The target is an archaeal leucine-rich repeat domain-containing protein.

Target sequence: MEDLTTLQSLDPRKVPISDLSPLTNLKNLRRLTIEKTKATDISSLTNLKNLEYLDLEDTAVTDFSPLQELTALQRIDLEGTSISVLSPLKGLQDLERITLRETPISKEDEILQGLKQRGVKVRI

Starting minibinder: NPPPRITIIPESEEEFRELFAYFEREAERYERLVRERGPSEAAALNRLATIANIFESLLEQEERRRRQ

All the structures and binding effects here come from prediction rather than from laboratory tests.

## Step 1: Pro4→Ala/Ile8→Val

Pro4→Ala/Ile8→Val likely makes the binder tighter than the starting design. Ala4, in the opening loop, still rests against target Thr37, and Val8, in the strand, still meets target Leu29. Elsewhere, binder Asn53 loses touch with target Ile17. The contacts don't explain the gain, but this design becomes the parent.

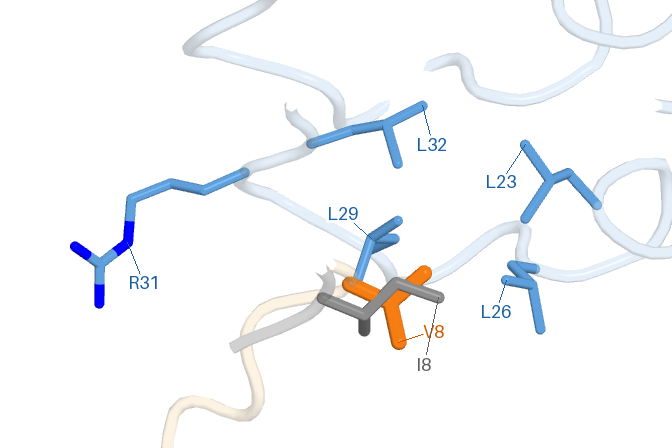
Ile8→Val near target Leu23, Leu26 and Leu29, with the old side chain gray, the new one orange and target residues blue. Only one of the repeated predictions is pictured each time, with dashes for its possible hydrogen bonds; some don't hold up in repeat predictions, and the text doesn't count them.

## Step 2: Ile51→Leu/Asn53→Ser

This pair in the second helix sharply decreases predicted affinity. Leu51 keeps the contact with target Pro22, and Ser53, like asparagine, only grazes target Pro12 and Ile17. Farther off, binder Arg5 loses its backbone hydrogen bond with target Glu35, so the swaps may disturb how the binder sits.

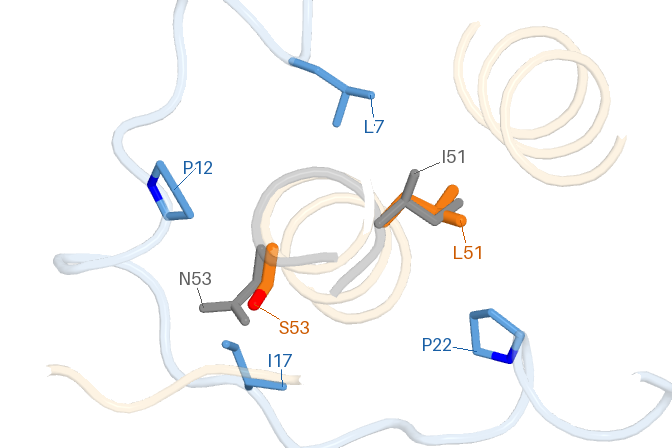
Ile51→Leu/Asn53→Ser with target Pro12, Ile17 and Pro22.

## Step 3: Arg5→Phe/Glu28→Pro

With Arg5→Phe/Glu28→Pro, the parent is expected to remain much the better binder. Phe5 leans on target Arg13 but gives up the backbone hydrogen bond with target Glu35. Pro28 makes fuller contact with target Leu4, yet proline lacks a backbone NH and may distort the first helix.

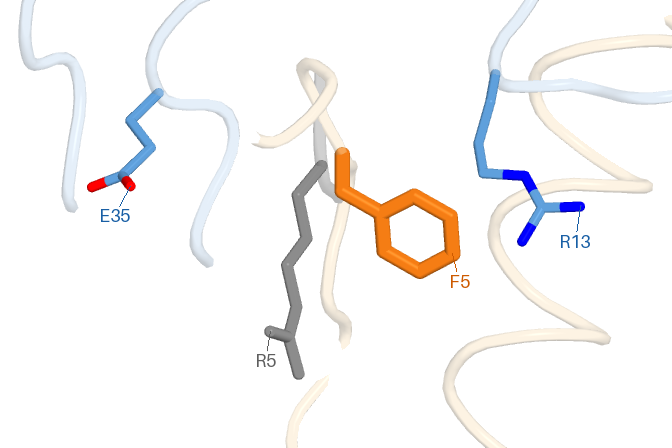
Arg5→Phe with target Arg13 and Glu35.

## Step 4: Pro2→Ala/Ala4→Tyr

Pro2→Ala/Ala4→Tyr appears detrimental to predicted binding. Ala2 gives up proline's contact with target Lys36, while Tyr4 spreads beyond target Thr37 to Lys36 and Lys38. The ring's wider reach brings the pair no net benefit.

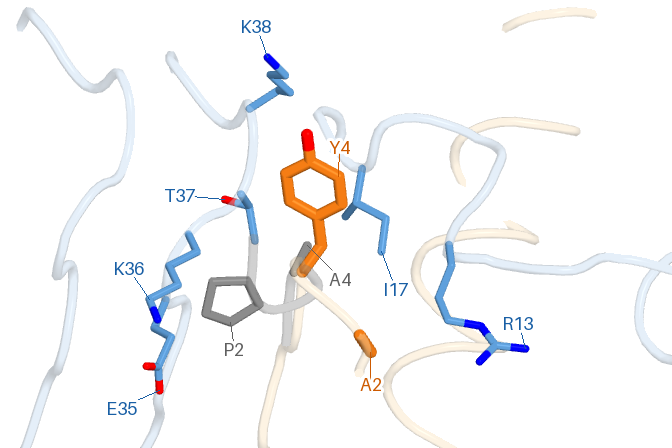
Pro2→Ala/Ala4→Tyr with target Arg13, Lys36, Thr37 and Lys38.

## Step 5: Tyr22→Trp/Val34→Leu

With Tyr22→Trp/Val34→Leu in place, the binder is predicted to fall far short of the parent. In the parent's first helix, Tyr22 lies against target Asn25 and Leu26, and Val34 brushes target Thr6. Both replacements are bulkier, but the variant cannot be placed reliably on the target, so crowding is only a guess.

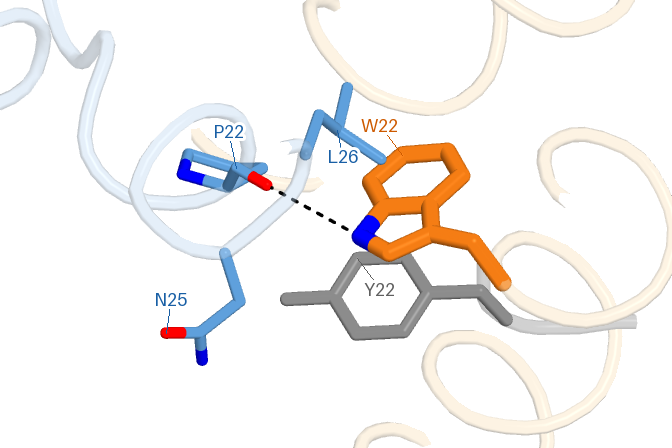
Tyr22→Trp with target Pro22, Asn25 and Leu26.

## Step 6: Ala44→Leu/Ala52→Ile

These changes in the second helix likely make a tighter binder than the parent. Ile52 keeps alanine's contact with target Pro12 and extends to Arg13, plausibly covering more nonpolar surface. Leu44, like alanine, has no lasting target contact. Binder Ile6, Pro39 and Leu45 also pick up target Leu23, Leu10 and Val15, respectively. The credit can't be divided, and both changes go into the new parent.

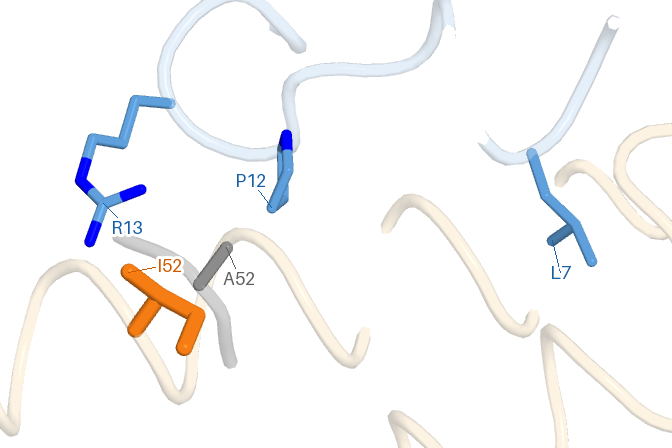
Ala52→Ile with target Leu7, Pro12 and Arg13.

## Step 7: Glu15→Lys/Glu56→Gln

Glu15→Lys/Glu56→Gln greatly decreases computed affinity. In the first helix, Glu15 only skims target Asn28 and Leu29, but Glu56, in the second, forms a salt bridge with target Arg13. Neither replacement holds a steady contact. The binder shifts, and its Ile6 leaves target Ile17 and Leu23, possibly because a charged anchor is gone.

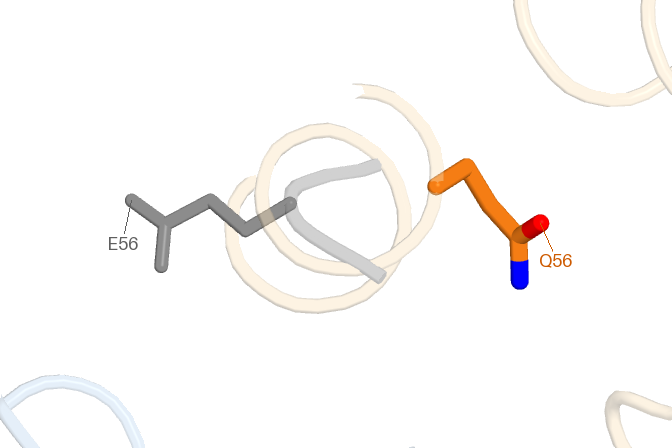
Glu56→Gln, with the old binder laid onto the new pose and no target residue close enough to draw.

## Step 8: Asn53→Phe/Glu56→Gln

Against this variant, the parent is expected to stay the better binder. Phe53 keeps asparagine's contact with target Ile17 and adds Arg13. Gln56 still touches that arginine but, being neutral, cannot form the salt bridge. Both designs with Gln56 suffer, suggesting that the charge matters, though neither tests it alone.

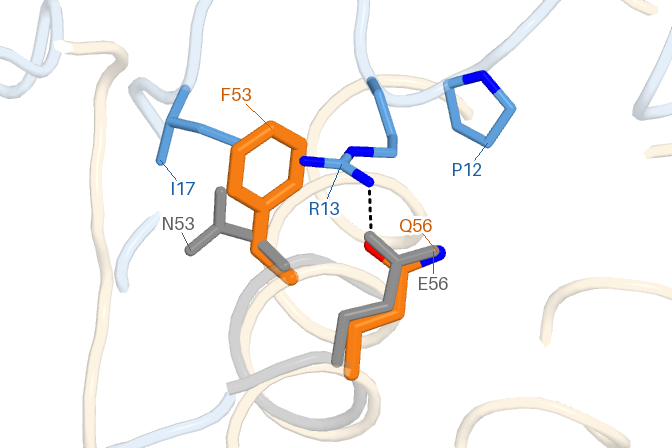
Asn53→Phe/Glu56→Gln with target Pro12, Arg13 and Ile17.

## Step 9: Ile9→Thr/Ala49→Ile

Ile9→Thr/Ala49→Ile looks harmful to modelled binding. Thr9 preserves the strand's backbone hydrogen bond and contact with target Arg31. Ile49, in the second helix, meets target Pro12 and Val15 just as alanine does. However, binder Leu48 loses target Pro12 and binder Pro39 loses target Leu10, hinting that the extra bulk nudges the helix away.

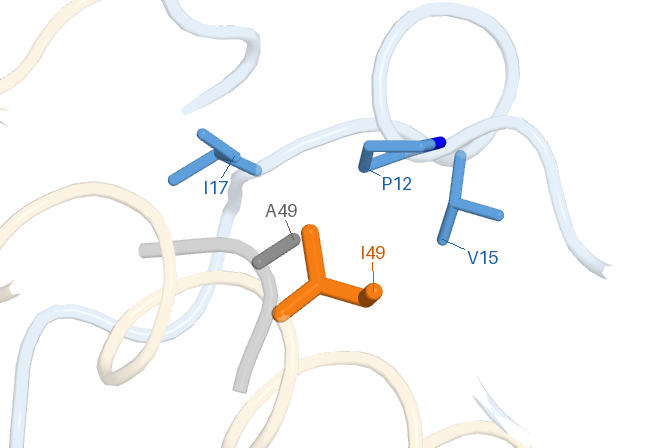
Ala49→Ile with target Pro12, Val15 and Ile17.

## Step 10: Tyr22→Leu/Ile54→Trp

With these changes, the binder badly underperforms the parent in the prediction. The parent's Tyr22 and Ile54 sit against target Leu26 and Leu23, respectively, while the variant has no dependable placement. Tryptophan may be too large at 54, or position 22 may need tyrosine's particular shape.

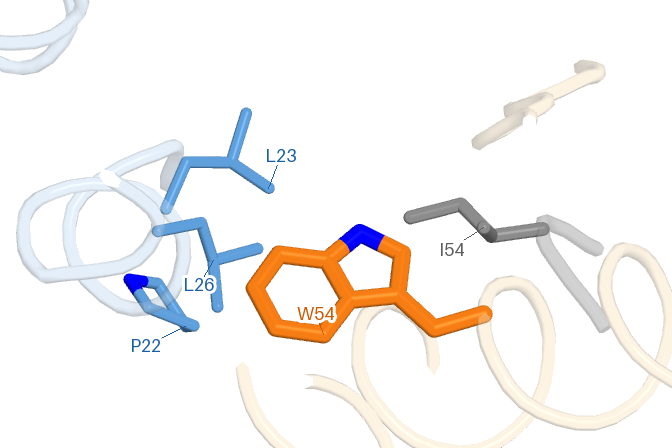
Ile54→Trp with target Pro22, Leu23 and Leu26.

## Step 11: Ala4→Pro/Ala49→Val

Ala4→Pro/Ala49→Val likely makes a much looser binder than the parent. The restored Pro4 touches target Lys36 as well as Thr37, and Val49 retains target Pro12 and Val15. But binder Leu48 comes off target Pro12, and binder Ile52 and Glu56 no longer nestle against target Arg13. Again, a branched side chain at 49 may be unseating the helix.

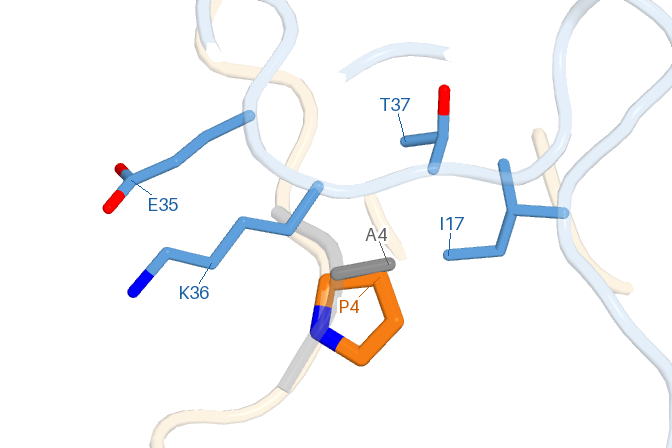
Ala4→Pro with target Glu35, Lys36 and Thr37.

## Step 12: Arg47→Glu/Ala49→Glu

This pair in the second helix steeply lowers predicted affinity. The parent's Arg47 forms a salt bridge with target Asp19, hydrogen-bonds to Ser21 and rests on Pro22. The variant's position is too uncertain to read contacts from. Glu47 would presumably repel that aspartate, while Glu49 would put a charge against nonpolar target Pro12 and Val15.

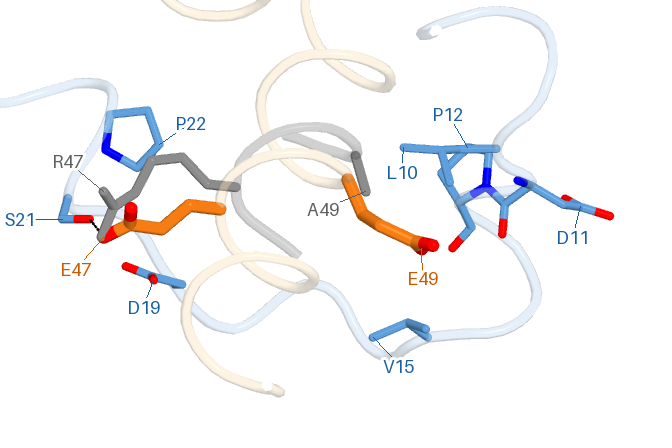
Arg47→Glu/Ala49→Glu with target Pro12, Val15, Asp19 and Ser21.

## Step 13: Glu11→Gln/Arg35→Gln

With Glu11→Gln/Arg35→Gln, the parent is expected to be roughly matched as a binder, and it stays in place. Gln11, in the loop after the strand, keeps the contact with target Arg30 but drops the salt bridge with Arg31, which therefore seems dispensable. Position 35, in the first helix, has no steady target contact either way.

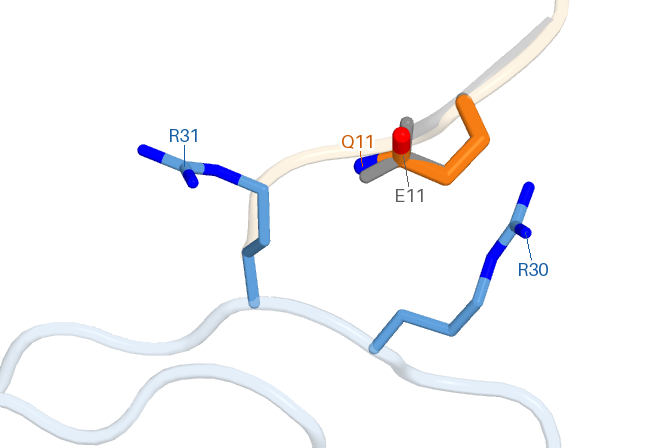
Glu11→Gln with target Arg30 and Arg31.

## Step 14: Ala4→Arg/Glu11→Ala

Ala4→Arg/Glu11→Ala appears to weaken predicted binding. Arg4 trades target Thr37 for a salt bridge with Glu35, but also brings its positive charge close to target Lys36. Ala11 loses the bridge to target Arg31 and, unlike glutamine, hardly reaches Arg30. Either the repulsion or the shortened side chain could be responsible.

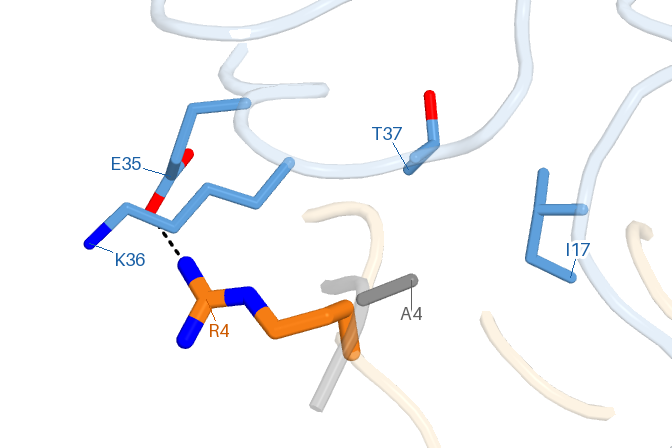
Ala4→Arg with target Glu35, Lys36 and Thr37.

## Step 15: Pro2→Leu/Phe23→Tyr

With Pro2→Leu/Phe23→Tyr, the binder is predicted to trail the parent. Position 2 only brushes target Lys36 before and after. Tyr23, in the first helix, stays against target Leu26 and adds a hydrogen bond to the backbone of target Pro22. That may not offset the looser fit of binder Thr50 at target Asp19 and binder Glu56 at target Arg13.

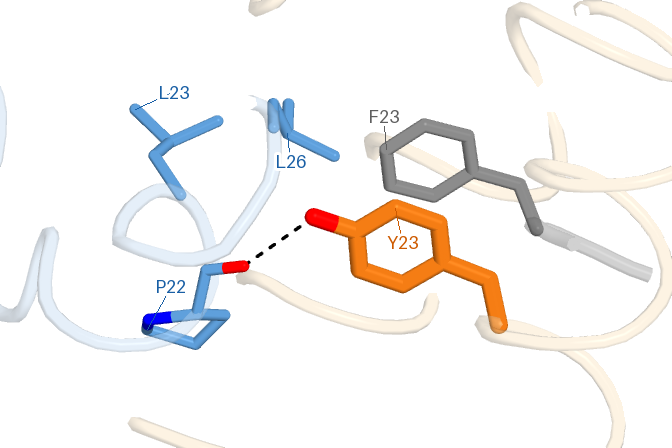
Phe23→Tyr with target Pro22, Leu23 and Leu26.

## Step 16: Leu45→Ala/Arg47→Met

Leu45→Ala/Arg47→Met likely leaves the binder far looser than the parent. Ala45 scarcely reaches target Val15, which leucine covers. Met47 keeps target Pro22 but loses the salt bridge with Asp19 and the hydrogen bond to Ser21. The second helix gives up both nonpolar and charged contacts, and either could matter.

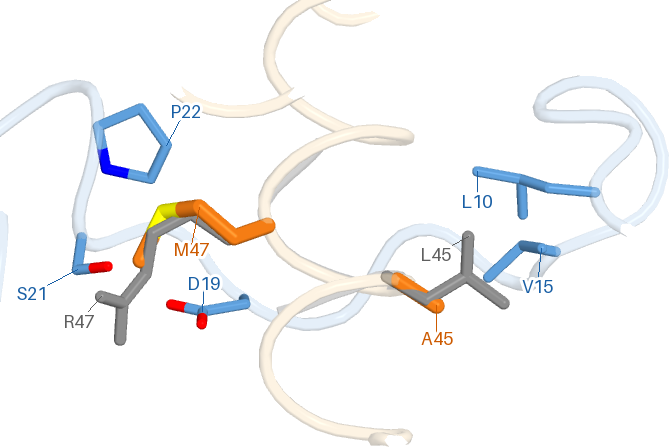
Leu45→Ala/Arg47→Met with target Val15, Asp19, Ser21 and Pro22.

## Step 17: Glu11→Gln/Arg47→Lys

This pair leaves predicted affinity about the same, and the parent is kept. Gln11 again holds target Arg30 without the bridge to Arg31. Lys47 lies against target Asp19 and Pro22 but lacks arginine's salt bridge and hydrogen bond. Set beside glutamate and methionine, this suggests that a long, positive side chain near the aspartate matters more than those exact bonds.

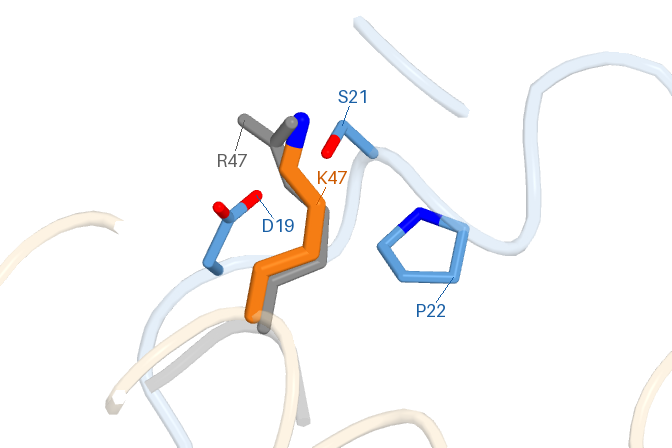
Arg47→Lys with target Asp19, Ser21 and Pro22.

## What this target wants

The best design is the one from step 6, carrying Pro4→Ala/Ile8→Val/Ala44→Leu/Ala52→Ile. It is predicted to bind far better than the start, with a confidently modelled interface.

Final sequence: NPPARITVIPESEEEFRELFAYFEREAERYERLVRERGPSEAALLNRLATIINIFESLLEQEERRRRQ

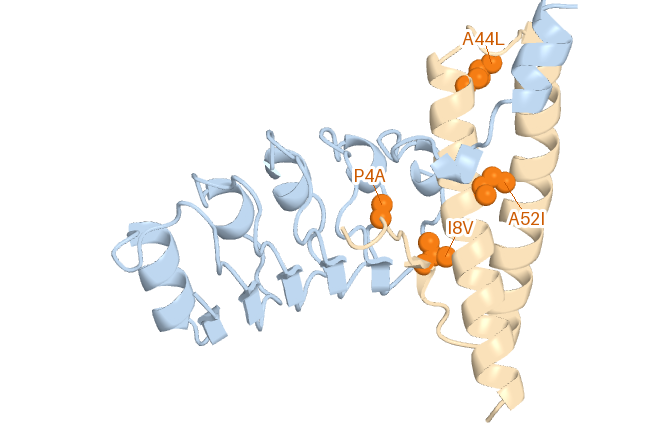
The final complex, with the target pale blue, the binder pale orange and side chains that differ from the start as orange spheres.

Because the changes come in pairs, preferences at single positions are inferences. The predictions favor a binder strand whose Thr7 and Ile9 pair through the backbone with target Thr33 and Arg31. They also favor nonpolar cover: binder Ile6, Val8 and Ile54 on target Ile17, Leu29 and Leu23, and binder Leu19, Tyr22 and Phe23 on target Leu26. Along the second helix, they favor leucine at 45, a small alanine at 49 and isoleucine at 52 over target Val15, Pro12 and Arg13, with Ile51 on target Pro22.

For charge, the predictions favor arginine or lysine at binder position 47, beside target Asp19, and glutamate at 56, opposite target Arg13. Position 11 accepts glutamate or glutamine. They argue against enlarging Ala4 or Ala49, replacing Tyr22, putting proline in the first helix, and removing the charge at 47 or 56.